Q: The target is a PBP domain-containing protein from Betaproteobacteria, possibly just one domain of it, and the binder is a 78-residue helical miniprotein.

Target: MVAIAHPATSEEAIPRATLRAIFGMLLQKWPNNTAVKVFVLRDDAPEHATFSKSVLQVFPHQLRMAWDRQVFSGQGQYPEQLGSTQEILSRVASTPGAMGYVKASEVNHNVRVLQVR

Starting binder: HSVYERIREAFEEVREEAKELAKNPKAHDLARADFLFVAILAEDAIMNLGDSEEARENRERIKNVYRETREEVEELLQ

Co-folded model of the target and the binder:
Amino acid sequence: MVAIAHPATSEEAIPRATLRAIFGMLLQKWPNNTAVKVFVLRDDAPEHATFSKSVLQVFPHQLRMAWDRQVFSGQGQYPEQLGSTQEILSRVASTPGAMGYVKASEVNHNVRVLQVR
Amino acid sequence: HSVYERIREAFEEVREEAKELAKNPKAHDLARADFLFVAILAEDAIMNLGDSEEARENRERIKNVYRETREEVEELLQ
């Protein structure tokens, strides 16, 4: 599983802690003031679990806890839940400021793969 | 006191330290978001204390996340 971003994103590498904060919906805007948009699968999807554990180094329920806290406190939003990694790929390619994940074999030239440092 | 009570107290301290760091008005927005996530993870550890392999692995993972987050912020301040 790899993290992907809209191709206008200038960063090629991102700190793991920052990637966690983004997928936790704890960061509302990029430093250039573009709104953060995150696409995920449902909590029990195998790809979601693999990405959360191996790339973010957290459990899916810990991401849900972060989302719930931000939403219930009025300080954030839920990520948009999509039905497949192919849908994530398409939506990230067409949405400035967007991030998601796919399998490494699913990557195409319409998105940027982020390296985790 | 039990081993679990000492573990609880340690994660309560991490949670409160992370919350305090996140409230710093001079903190960079990324550092604030990073520490808010650490506080959430610490609370999860407190709510899910136990001796299972999964609970132990979770606690070790959270300790590593906190260390990484503090190191990253310290590097930015240098």

Where do they meet?

A: The binder's second and third helices lie against target helices and loops, around Pro15 to Leu27 and Gln57 to Arg69. Every structure and binding effect here is computed, and none is measured. Each trial modifies the best design so far, called the reference.

Q: What would you expect from p.Glu72His?

A: Probably stronger binding, so it is carried forward. Glu72, on the binder's third helix, rests against target Pro15. Histidine also reaches target Ala17, and its ring may suit these small nonpolar residues better. Binder Glu68 gains a salt bridge to target Arg16 as well.

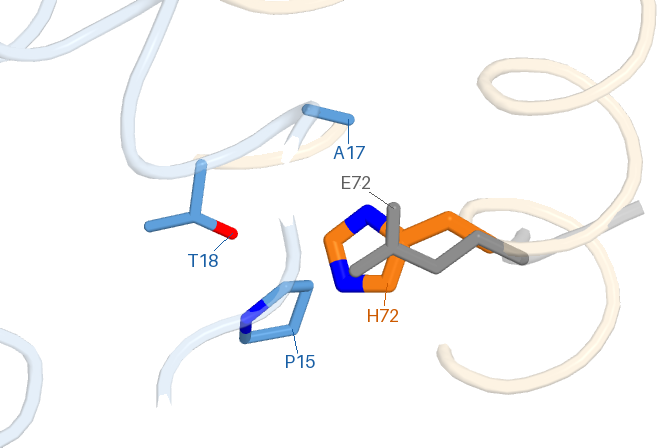
The p.Glu72His substitution near target Pro15, Ala17 and Thr18, with the old side chain gray, the new one orange and target residues blue. Each close-up shows one of several predicted models, with close polar atoms joined by dashes; some don't hold up in repeat predictions, and the text doesn't count them.

Q: Would p.Phe37Ser, p.Ile40Glu, p.Arg61Phe and p.His72Tyr together strengthen the grip?

A: No, predicted binding is far weaker, and the reference stays. There, binder Phe37 nestles among target Arg20, Gly24, Leu26, Val58 and Leu63, while Ile40 meets target Met65, Ala66 and Arg69. Binder Arg61 touches target Gln57 and Phe59, and His72 covers target Pro15 and Ala17. Losing two hydrophobic side chains from the second helix plausibly hurts, but the variant cannot be placed reliably and no substitution is isolated.

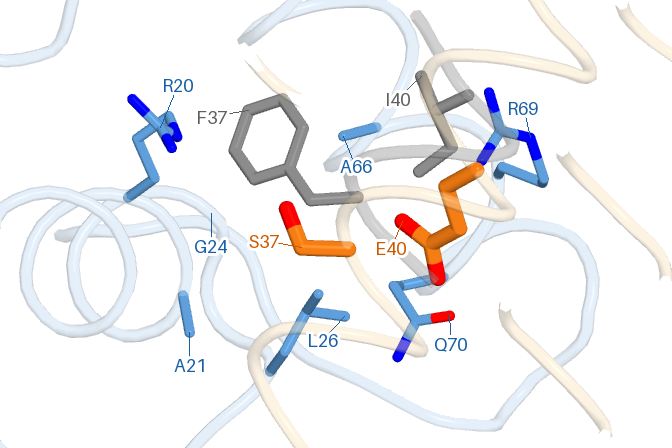
The p.Phe37Ser and p.Ile40Glu substitutions, with target residues including Arg20, Leu26, Ala66 and Arg69.

Q: Rank p.Ile40Glu plus p.Asp44Ser against the reference: which binds more strongly?

A: The reference, by a wide predicted margin. The pair puts a charge where isoleucine meets target Met65 and Ala66, and shortens the side chain that hydrogen-bonds to target His61 and Gln62. Either could be costly, and the new contacts are too uncertain to read.

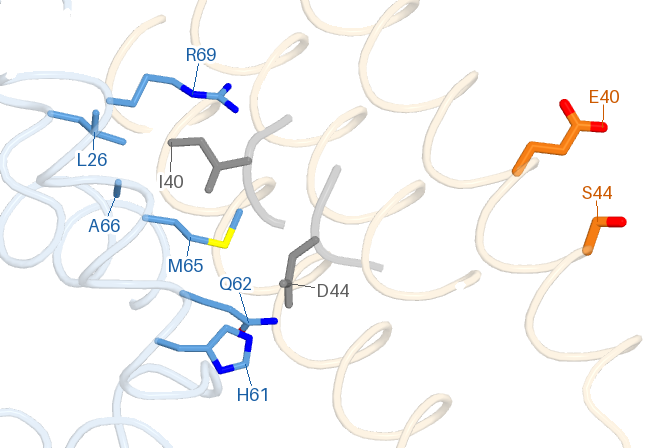
The p.Ile40Glu and p.Asp44Ser variant overlaid on the reference pose, near target His61, Gln62, Met65 and Arg69.

Q: What should I expect from p.Arg61Phe alone?

A: Likely weaker binding, so it is dropped. The ring keeps arginine's contacts with target Gln57 and Phe59 and adds Lys53 and Val58. Meanwhile, binder Phe37 trades target Val58 for Ala66, and binder His72 gains a hydrogen bond to target Thr18. The ring may disturb neighboring packing, but the contacts do not clearly explain the loss.

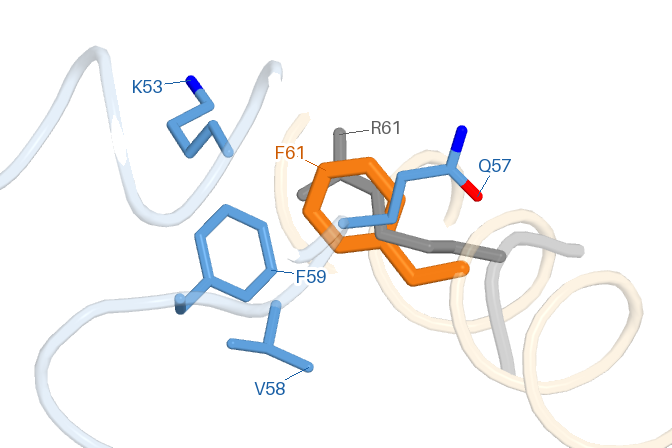
The p.Arg61Phe substitution beside target Lys53, Gln57, Val58 and Phe59.

Q: Would p.Asp29Trp with p.Asp44Ile tighten binding?

A: No, the modelled grip is far weaker, and neither is kept. Binder Asp29 only grazes target Leu27, whereas Asp44 makes hydrogen bonds that an isoleucine side chain cannot. That suggests a cause, though no dependable pose emerges and the bulky tryptophan may contribute.

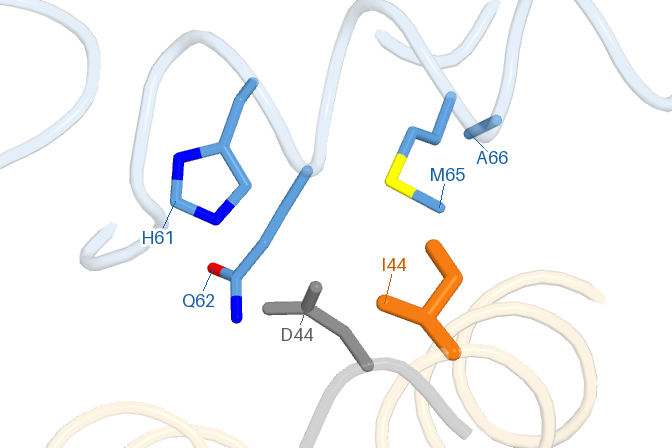
The p.Asp44Ile substitution beside target His61, Gln62, Met65 and Ala66.

Q: Which binds more strongly, p.Asp44Leu or the reference?

A: The reference is predicted to be far stronger. Changing this one residue leaves the binder without a convincing placement. Leucine could in principle pack against target Met65, as aspartate does, but cannot hydrogen-bond to target His61 and Gln62. Those polar contacts seem to anchor the second helix.

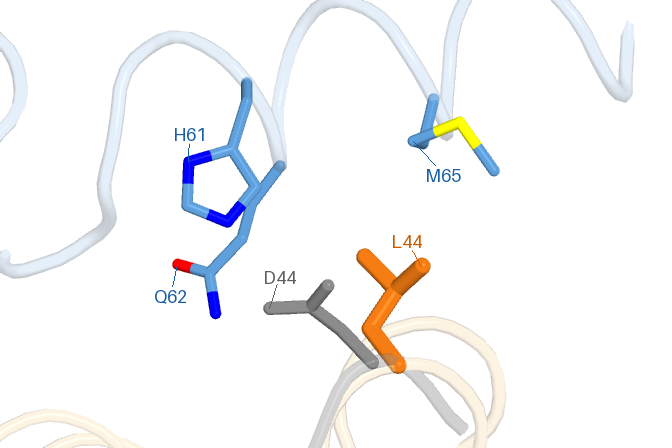
The p.Asp44Leu substitution beside target His61, Gln62 and Met65.

Q: What would you expect from p.Asp34Glu with p.Arg61Phe?

A: Probably stronger binding, and both enter the reference. Binder Asp34 touches target Ala17; the longer glutamate also hydrogen-bonds to the backbone and side chain of target Thr18. Binder Phe61 lies against target Gln57, Val58 and Phe59, and binder Glu75 gains a salt bridge to target Arg117. Since p.Arg61Phe alone loses ground, glutamate makes the difference here, perhaps through its reach.

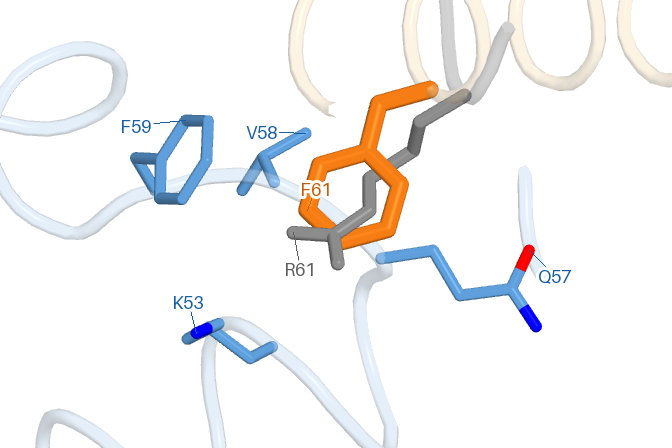
The p.Arg61Phe substitution in this pair, with target Lys53, Gln57, Val58 and Phe59.

Q: Would p.Val65Ala strengthen the grip?

A: Yes, predicted binding improves, and alanine stays. Valine on the third helix presses against target Arg20, which alanine only brushes, and binder Phe37 regains a contact with target Gly24 lost in the previous trial. A smaller side chain may let its neighbors settle better.

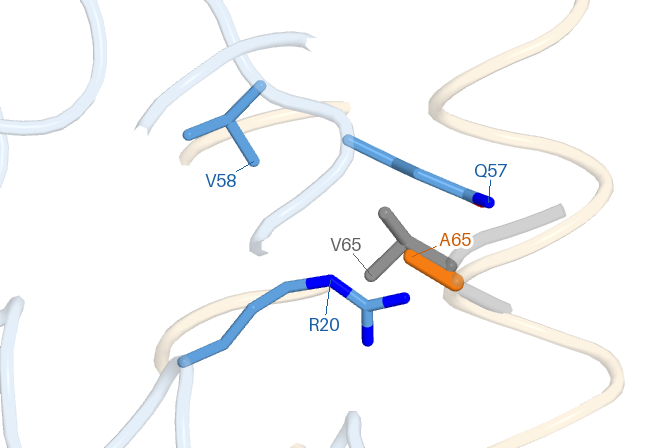
The p.Val65Ala substitution near target Arg20, Gln57 and Val58.

Q: How does p.His72Tyr rank against the reference?

A: The reference is expected to bind more strongly, so histidine remains. Both rings touch target Pro15, leaving the difference unexplained by contacts.

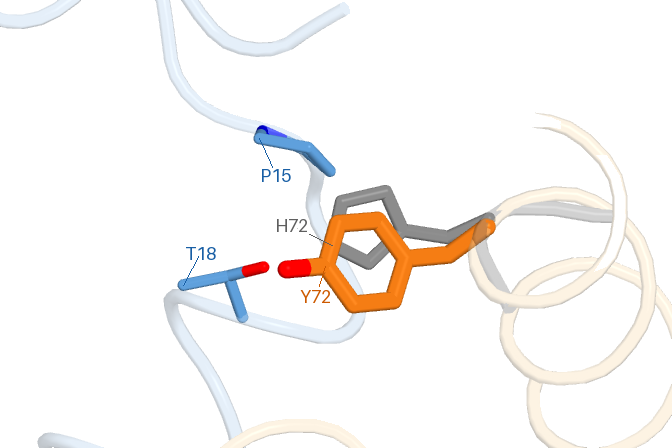
The p.His72Tyr substitution near target Pro15 and Thr18.

Q: What would p.Glu75Asp do?

A: Expect roughly unchanged binding, so glutamate stays. The shorter aspartate loses the salt bridge to target Arg117, suggesting that this pairing near the binder's end contributes little.

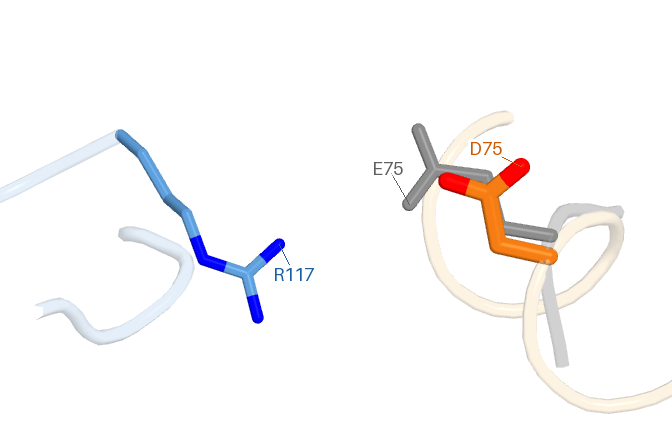
The p.Glu75Asp substitution near target Arg117.

Q: Would p.Ala27Leu help the binder hold on?

A: Yes, computed binding strengthens, and it is carried forward. Neither side chain in this binder loop makes lasting contact with the target, so the contacts offer no explanation.

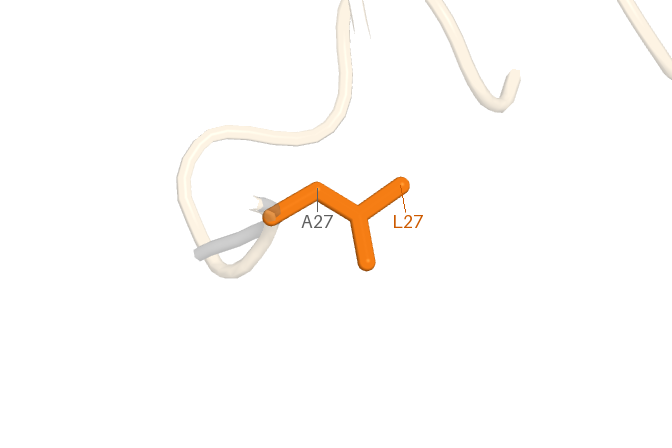
The p.Ala27Leu substitution, with no target residue close enough to draw.

Q: Which is stronger, p.Asp29Pro or the reference?

A: Neither; they look equivalent in the predictions, and the reference stands. Proline gives up a faint touch on target Leu27, and binder Leu30 loses target Thr18. Binder Asn64 and His72 gain hydrogen bonds to target Gln57 and Thr18, respectively, which may compensate.

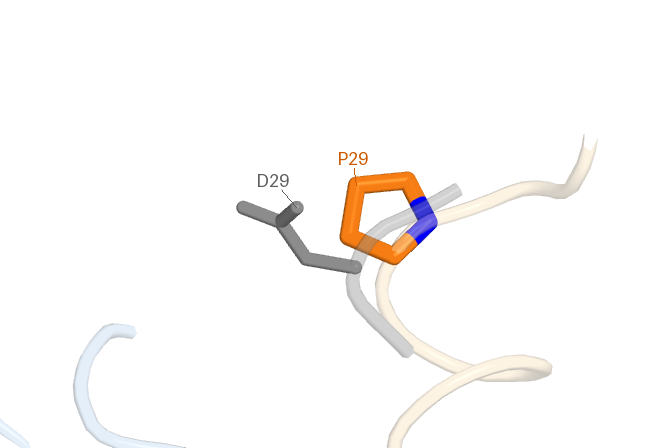
The p.Asp29Pro substitution, with only the binder drawn.

Q: What do you expect from p.Glu53Pro?

A: About the same predicted binding, so it is not adopted. Neither residue at this third-helix position steadily engages the target.

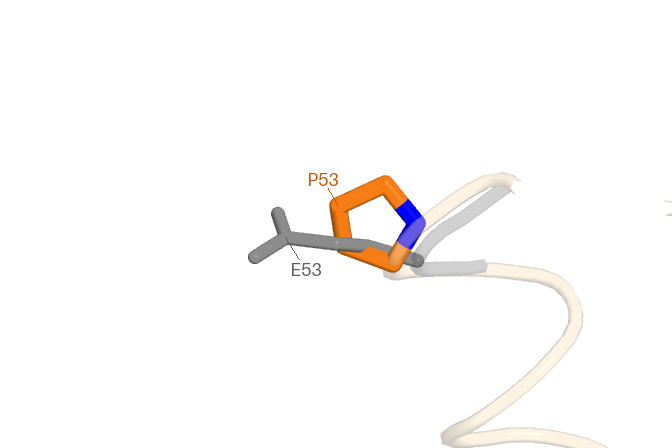
The p.Glu53Pro substitution, with no target residue in view.

Q: Would p.Arg15Lys, p.Leu30Ile, p.Leu36Ala and p.Met47Leu together strengthen binding?

A: Yes, according to the prediction, and all four are kept. Binder Leu30 touches target Thr18 and Leu27, while isoleucine retains only Leu27. Binder Ala36 still meets target Leu26 with less bulk, and binder Glu43 gains a salt bridge to target Arg69. Binder positions 15 and 47 have no persistent target contact before or after. No single substitution can take the credit.

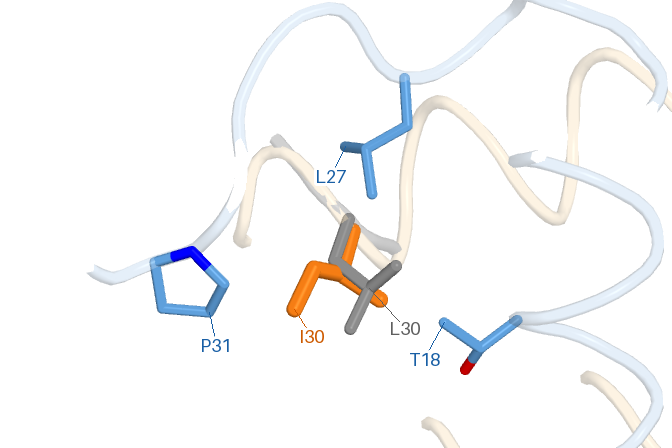
The p.Leu30Ile substitution near target Thr18, Leu27 and Pro31.

Q: Rank p.Glu68Trp against the reference.

A: The reference has far stronger predicted binding and stays. Binder Glu68 forms salt bridges with target Arg16 and Arg20. Tryptophan loses both and lies against target Pro15 and Ala17 instead, apparently a poor exchange for charge pairing.

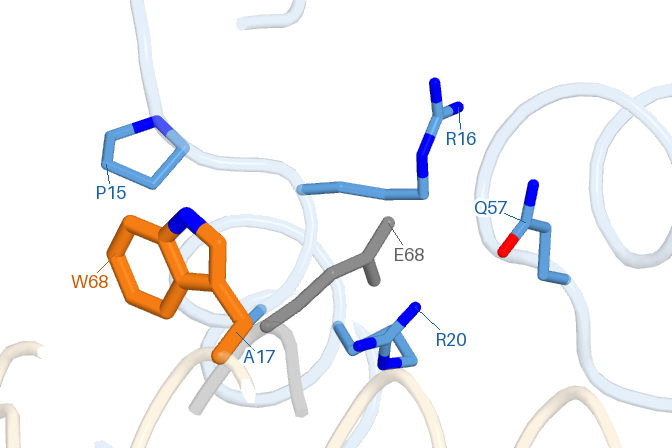
The p.Glu68Trp substitution, with target residues including Pro15, Arg16, Ala17 and Arg20.

Q: What would you expect from p.Glu53Pro with p.Lys63Val?

A: Expect little change in binding, so neither is retained. Both third-helix positions lack stable target contacts with either side chain, which fits that result.

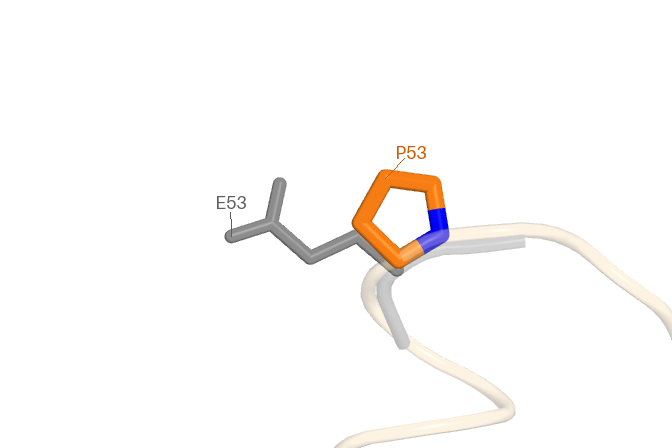
The p.Glu53Pro substitution in this pair, with no target residue near enough to show.

Q: Which design is best overall?

A: The one carrying p.Arg15Lys, p.Ala27Leu, p.Leu30Ile, p.Asp34Glu, p.Leu36Ala, p.Met47Leu, p.Arg61Phe, p.Val65Ala and p.Glu72His. It is predicted to bind far better than the start, with a confidently modelled interface.

Its sequence: HSVYERIREAFEEVKEEAKELAKNPKLHDIARAEFAFVAILAEDAILNLGDSEEARENREFIKNAYRETREHVEELLQ

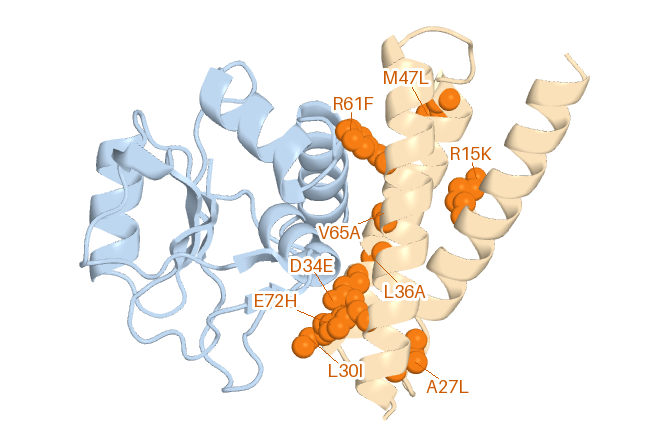
The whole final complex, with the target pale blue, the binder pale orange and side chains that differ from the start as orange spheres.

Q: What does this target want from a binder?

A: The predictions favor a second helix with hydrophobic Phe37 and Ile40 covering target Leu26, Leu63, Met65 and Ala66, although neither binder position is changed on its own. Acidic hydrogen-bond partners flank them: binder Asp44 for target His61 and Gln62, and binder Glu34 for target Thr18.

On the third helix, they favor Glu68 paired with target Arg16 and Arg20, a small residue at 65, and histidine over glutamate or tyrosine at 72. Binder Phe61 sits against target Val58 and Phe59, but comes out ahead only alongside Glu34.

They argue against a hydrophobic replacement for binder Asp44, a bulky neutral ring in place of Glu68 and, less certainly, polar side chains at 37 and 40.